The starting design was a three-helix minibinder of 69 residues, modelled with its first and third helices lying against a bacterial 8-oxo-dGTP diphosphatase.

Target sequence: MPQNLKSILVAAAIIQKDNKIFIARRSPHKHLGGLWEFPGGKIEEGETDEECLYRELQEELGITINVKEFFMNNIHNYGNITINLKAYFCEIKSGEITLSDHDQYLWVLKNELDNYEFAPADLPFIKVMNAN

Starting design: SEEEKEEIKEFFSRIVDMLEEHKDLEALREAERMLKRFLEKYGNRDAALAAEYVLEIVEERIEELEARQ

Structure prediction before any mutation:
């Protein structure tokens, strides 16, 4: 059942607090384990981007977020599959960070982002953030 | 490399074509094996994230079919 195999939509949250950015490290037993990322996941059928991020962040981090604004998207093509990774700036509305899919998290300054090894799909977001 | 980029494109085209033509458990399990092998070979490429998303879809479908048995 190739539901949207040709066009997969993914949302990522760039969570900001006190001039710091939340990053999380992928669990070592997941693919790309040990690399840092902005949390998120696949946008499911019938969801808006905001609904997806709300669901994913509750599942992954145990928090409720406010989605503030769209930042940018990063489109990857692999033959007849397209991945559209959409990043949104977010803030925590309530809850305490509790990890379920990640093994570590940090709050870092924007200029510290280059000190961490990120999943390749997130690198364009970091490049654009640091250019502004 | 350009050769790797072509292999990756051909891989995903093969997966999509196979899963569009076949919906049975045997095809899904073959796709699962192919995706896991792909991840072993190209695990450090940005294409690995695409393979993870496709694998997630395939495994969800396998679970659905097995639950009906």
């Amino acid at each position: 059942m190739p539901q949207n195999l040709k066009s997969i939509l993914v949302a990522a949250a760039i969570i900001q607090k006190d001039n710091k950015i939340f990053i999380a490290r992928r669990s070592p037993h997941k693919h790309l384990g040990g690399l840092w990322e902005f949390p998120g996941g696949k946008i499911e059928e019938g969801e808006t981007d905001e609904e997806c991020l709300y669901r994913e962040l509750q599942e992954e981090l145990g928090i409720t977020i406010n989605v503030k604004e769209f930042f940018m998207n990063n489109i990857h093509n692999y033959g007849n599959i397209t991945i559209n990774l959409k990043a949104y700036f977010c803030e925590i509305k309530s809850g305490e960070i509790t990890l379920s899919d990640h093994d570590q998290y940090l709050w870092v300054l924007k200029n510290e982002l280059d000190n961490y090894e990120f999943a390749p799909a997130d690198l364009p977001f970091i490049k654009v953030m640091n250019a502004n | 490399s350009e050769e790797e980029k072509e292999e990756i494109k051909e891989f995903f085209s093969r997966i999509v074509d196979m899963l569009e033509e076949h919906k049975d458990l045997e095809a899904l399990r073959e796709a699962e094996r192919m995706l896991k092998r792909f991840l072993e070979k190209y695990g450090n490429r940005d294409a690995a994230l695409a393979a993870e998303y496709v694998l997630e879809i395939v495994e969800e479908r396998i679970e659905e079919l097995e639950a009906r048995q």

On helix 1, binder Phe12 rested on target Tyr78 and Ile81, while binder Glu20 formed a salt bridge with target Lys6. Helix 3 laid Leu49, Tyr53 and Ile57 along a largely nonpolar surface, and its Glu52 paired with target Arg26. All structures and effects described here came from computation, with no experimental measurement. Each mutant was built from and compared with the working design, the best one found up to that point.

The first mutant combined Phe12 to Val with Val16 to Tyr. Phe12 had touched target Tyr78 and Ile81, and Val16 target Lys6, Asn80 and Ile81. The predicted effect on binding was unfavorable. Val12 no longer reached target Tyr78, Tyr16 traded target Ile81 for Pro2, and the binder's Glu20 salt bridge disappeared. Either size change could have disturbed the fit of helix 1.

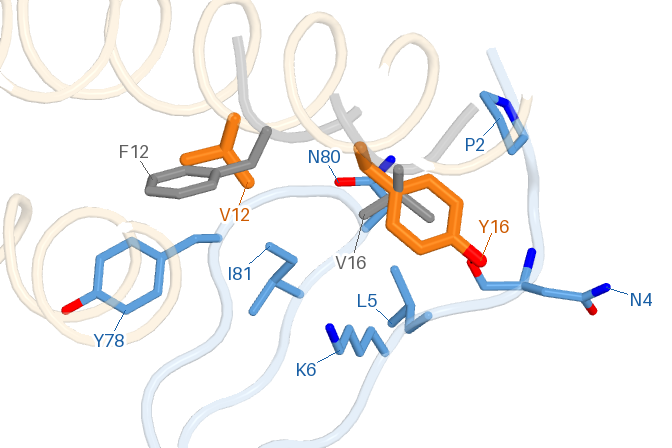
Val16 to Tyr and Phe12 to Val, with old side chains gray, new ones orange, and target residues including Lys6, Tyr78 and Ile81 blue. Each close-up shows one of several predicted models, with close polar atoms joined by dashes; the description keeps to bonds found in a majority of the models.

Leu19 to Phe enlarged a helix 1 residue that leaned on target Leu5. Predicted binding was on par with that of the working design, and leucine stayed. The ring met the same partner, apparently adding little.

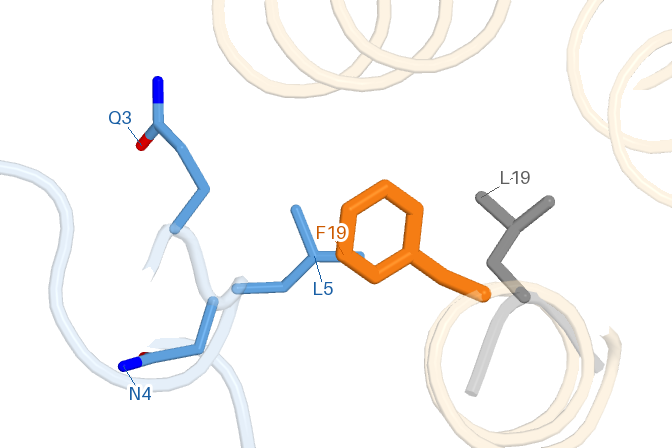
Leu19 to Phe beside target Gln3, Asn4 and Leu5.

Next came Phe12 to His, Asp46 to Pro and Glu56 to Gln. Phe12 had lain against target Tyr78, Asp46 had hydrogen-bonded to it through the binder backbone, and Glu56 had grazed target Lys42. The computation gave much weaker binding. The mutant could not be placed reliably on the target, so no contacts explain the loss.

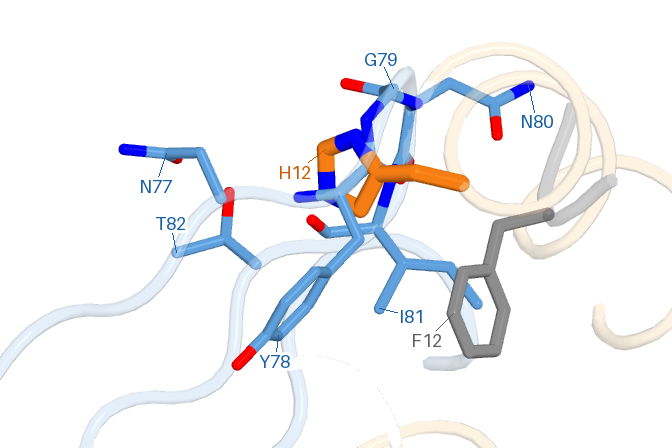
Phe12 to His, overlaid on the earlier design's pose, near target Tyr78 and Ile81.

Asp17 to Asn and Lys23 to Arg altered residues that only brushed target Asn80 and Met1, respectively. In the computational screen, the pair was predicted to leave binding unchanged, and neither was kept. Arg23 settled against target Met1, while Asn17 remained peripheral.

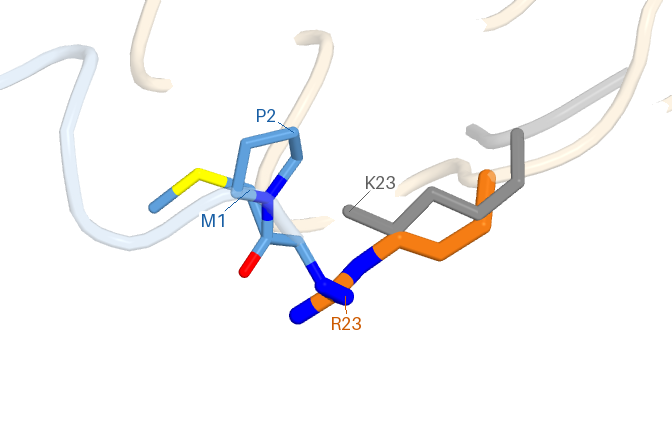
Lys23 to Arg beside target Met1 and Pro2.

Leu49 to Trp changed a helix 3 residue touching target Leu32 and Ala121. The modelled complex was likely tighter, and this mutant became the working design. The indole kept target Ala121 and reached His76, Ile83 and Leu85, suggesting that it filled a mostly nonpolar hollow too large for leucine.

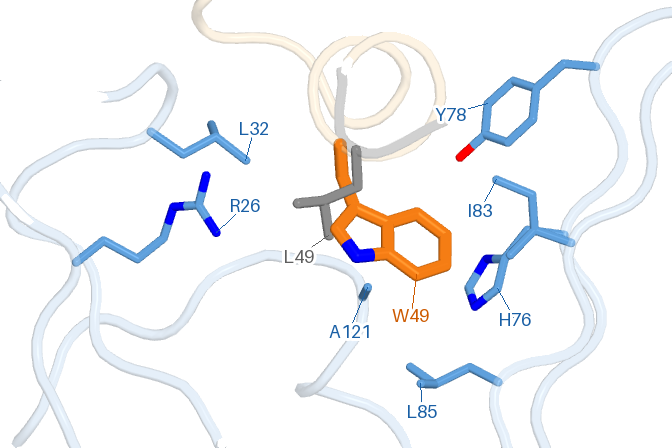
Leu49 to Trp among target His76, Ile83, Leu85 and Ala121.

Glu56 to Arg reversed a helix 3 charge that lay against target Lys42 and near the like-charged Glu44. The predicted effect was strongly unfavorable. Arg56 paired with target Glu37 but approached target Arg26, whose salt bridge to binder Glu52 was lost. Relieving one repulsion had probably created a costlier one.

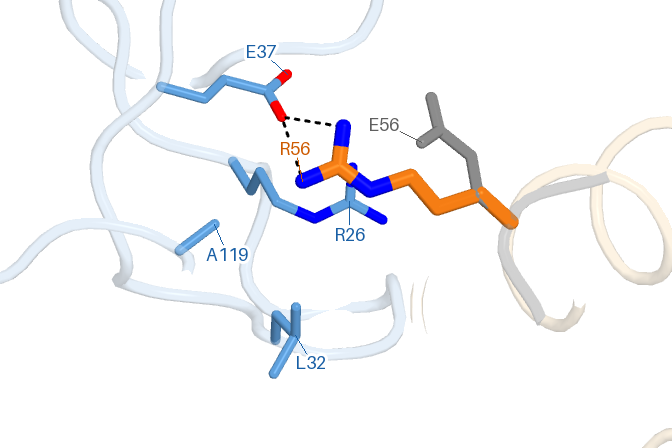
Glu56 to Arg near target Arg26 and Glu37, with the old binder overlaid on the new pose.

Phe12 to Ile replaced the ring spanning target Tyr78 and Ile81. Predicted binding was worse than that of the working design. Ile12 held only target Tyr78, and binder Glu20 lost its salt bridge. The shorter, branched side chain seemed unable to cover both partners.

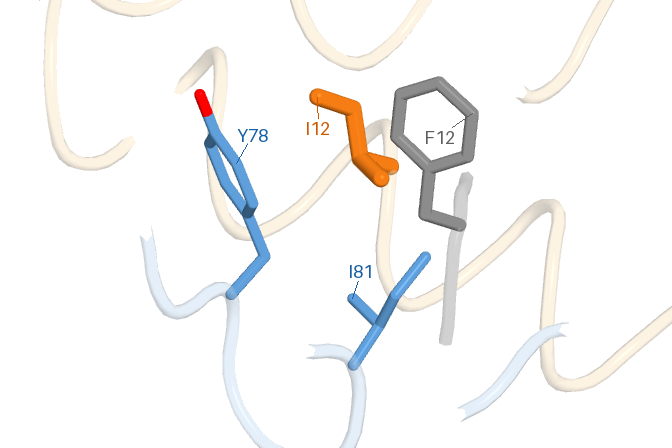
Phe12 to Ile beside target Tyr78 and Ile81.

Tyr53 to Leu removed a helix 3 ring that touched target Val10 and Lys42. Computed binding was tighter, and the mutation was kept. Leu53 retained target Val10 and exchanged Lys42 for Ile83, so an aliphatic side chain may better match these nonpolar strand residues.

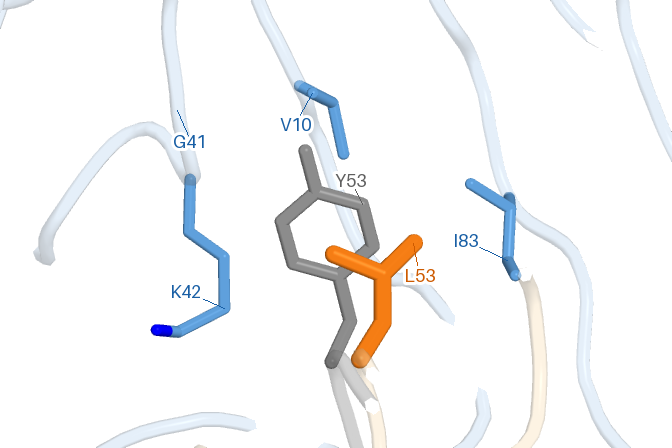
Tyr53 to Leu among target Val10, Lys42 and Ile83.

Arg61 to Phe, farther along helix 3, changed a residue that just reached target Pro2. The screen predicted no change in binding, so arginine stayed. The ring lay on target Met1 and Pro2, a gain perhaps offset by binder Glu52 losing its hydrogen bond to the target His31 backbone.

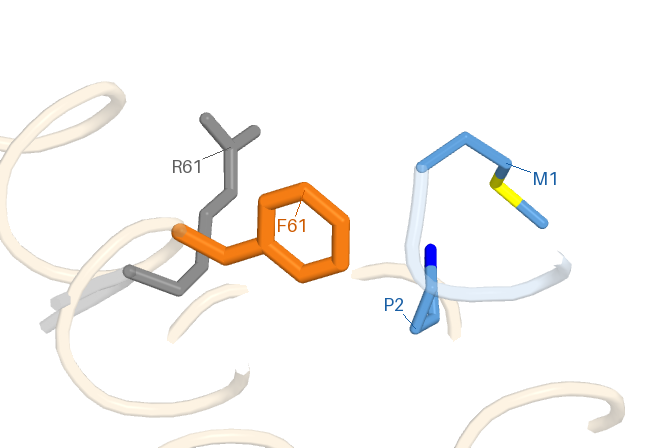
Arg61 to Phe beside target Met1 and Pro2.

Ser13 to Asp came with Ile57 to Val. Ser13 had skimmed target Gly79 and Asn80, and Ile57 had sat on target Leu5, Ile8 and Lys42. The modelled complex was likely tighter, and both were carried forward. Asp13 hydrogen-bonded to the backbone and side chain of target Asn80, while Val57 kept the same partners. The new bonds are a plausible cause, although neither mutation was tested alone.

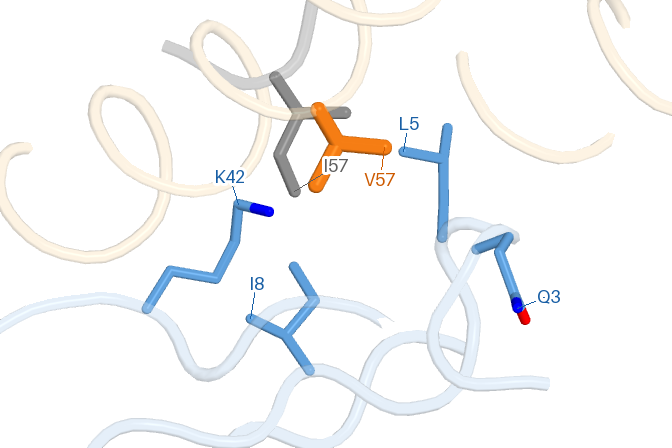
Ile57 to Val among target Leu5, Ile8 and Lys42.

Another mutant joined Phe12 to Trp, Asp13 to His, Arg45 to His and Trp49 to Arg. The first two sites had gripped the target from Tyr78 to Ile81, Arg45 had paired with target Glu117, and Trp49 had occupied the hollow. The predicted effect was strongly unfavorable. Trp12 kept its partners, but the bonds to target Asn80 and Glu117 vanished. Arg49 gave up most of the hollow and sat near the positive target Arg26, probably contributing to the loss.

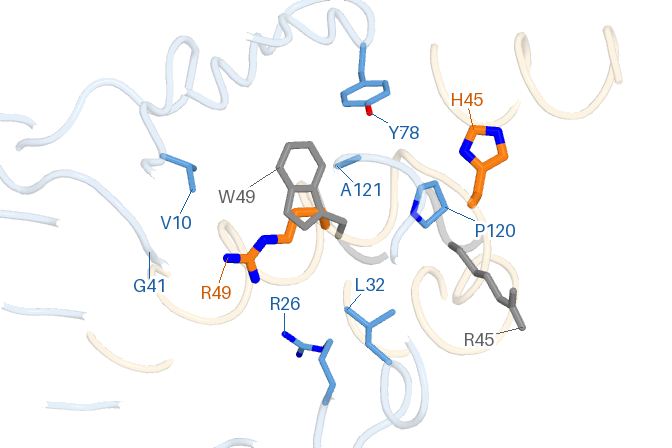
Trp49 to Arg and Arg45 to His near target Arg26, Pro120 and Ala121.

Lys9 to His, Arg45 to Asn and Asp46 to Ile followed. Lys9 had touched target Gly79, Arg45 target Leu32, Leu35, Glu117 and Pro120, and Asp46 target Tyr78. Predicted binding fell below that of the working design. His9 added a contact with target Tyr78, but Asn45 nearly left the interface and Ile46 made neither of aspartate's hydrogen bonds to that tyrosine. Losing those bonds may have mattered.

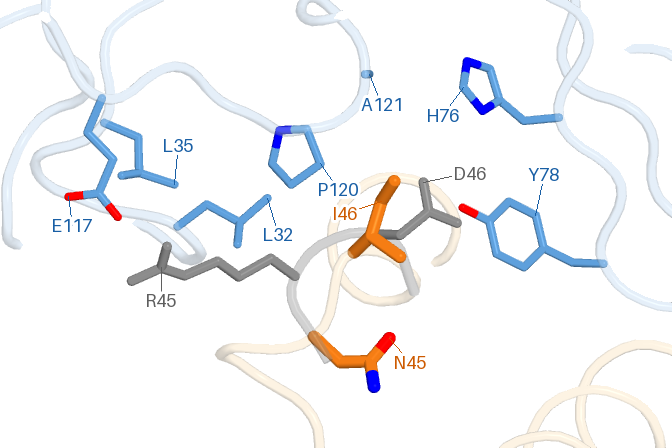
Asp46 to Ile and Arg45 to Asn near target Tyr78, Glu117 and Pro120.

The next mutant carried Lys9 to Asp, Lys23 to Asp and Arg61 to Tyr. Only Lys9 had held a steady contact, with target Gly79. The computation gave tighter binding, and all three were kept. Asp9 and Asp23 hydrogen-bonded to the target backbone at Gly79 and Met1, respectively, while Tyr61 rested on target Pro2. Carboxylates suit exposed backbone amides, which may explain part of the shared gain.

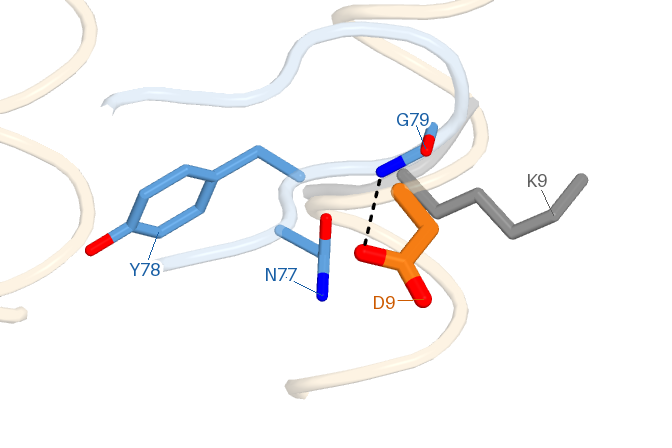
Lys9 to Asp beside target Asn77, Tyr78 and Gly79.

Lys41 to Glu was paired with Arg45 to Pro. Lys41, on helix 2, had no lasting partner, whereas Arg45 still reached target Leu32, Leu35, Glu117 and Pro120. The screen predicted unaltered binding, and the pair was set aside. Pro45 kept only target Pro120, but new contacts from binder Asp46 and Trp49 to target Tyr78 perhaps compensated.

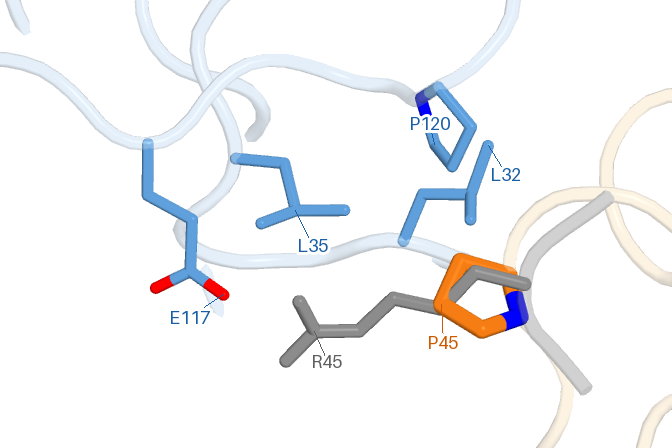
Arg45 to Pro near target Leu32, Leu35, Glu117 and Pro120.

Asp13 to Asn, Trp49 to Phe, Tyr61 to Trp and Arg68 to Ala came together. Asp13 had bonded to target Asn80, Trp49 had filled the hollow, Tyr61 had touched target Pro2, and Arg68 had no steady partner. The modelled complex was likely looser. Asn13 preserved the hydrogen bonds and Trp61 added target Leu5, but Phe49 fell short of target His76 and Leu85, and binder Asp23 lost its bond to target Met1. Either loss could have contributed.

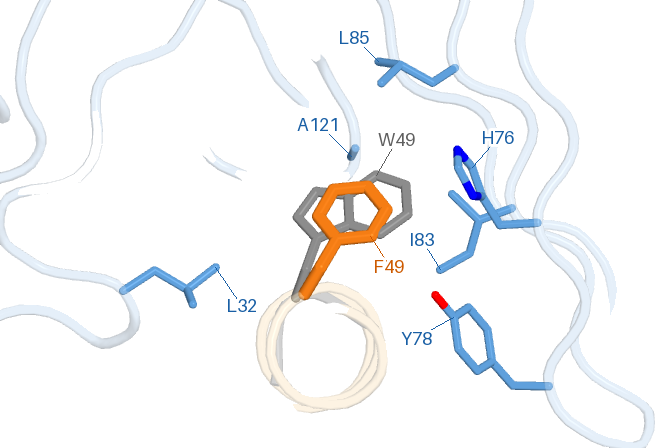
Trp49 to Phe among target His76, Ile83, Leu85 and Ala121.

Leu28 to Phe was combined with Tyr42 to Thr, Arg45 to Pro and Glu63 to Arg. Leu28, on helix 2, had touched target Pro2, Arg45 had held its patch around target Glu117, and the other two had no stable contacts. The predicted effect was favorable, and all four were kept. Phe28 covered target Met1 and Pro2, while Pro45 again touched only target Pro120. Since proline had brought no gain in its earlier pairing, Phe28 is a plausible but unproven contributor.

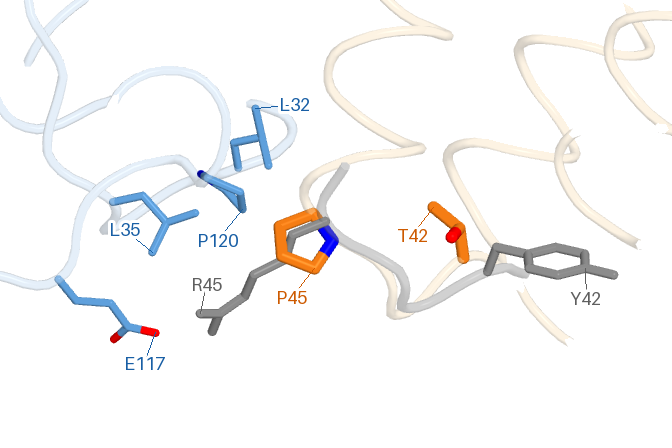
Arg45 to Pro and Tyr42 to Thr, with target Leu32, Leu35, Glu117 and Pro120.

That mutant was the best overall, with a confidently modelled interface and far better predicted binding than the starting design.

Final design: SEEEKEEIDEFFDRIVDMLEEHDDLEAFREAERMLKRFLEKTGNPDAAWAAELVLEVVEEYIRELEARQ

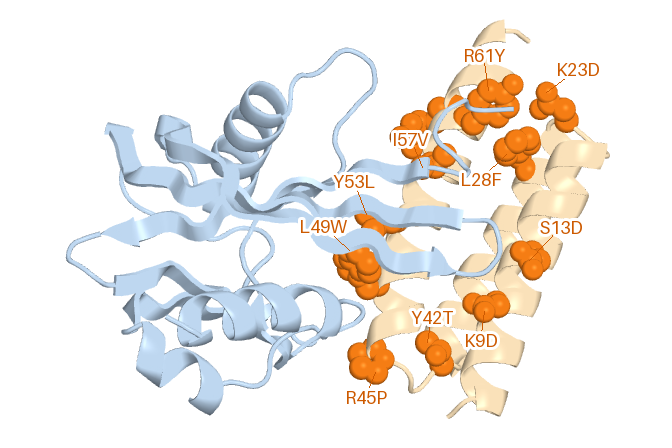
The final complex, with the target pale blue, the binder pale orange and side chains that differ from the start as orange spheres.

For this target, the predictions favored a nonpolar core on helix 3: tryptophan at binder position 49, reaching target His76, Ile83 and Leu85, and leucine over tyrosine at 53, against target Val10 and Ile83. On helix 1, they favored phenylalanine at 12, spanning target Tyr78 and Ile81.

Around that core, the evidence came from combined mutations. It favored aspartates at binder positions 9, 13 and 46, hydrogen-bonding to target Gly79, Asn80 and Tyr78, along with aspartate at 23 and aromatic rings at 28 and 61 against the start of the target chain. The predictions argued against smaller side chains at binder positions 12 and 49, and against arginine at 56 or, less certainly, 49, where it approached target Arg26, the salt-bridge partner of binder Glu52.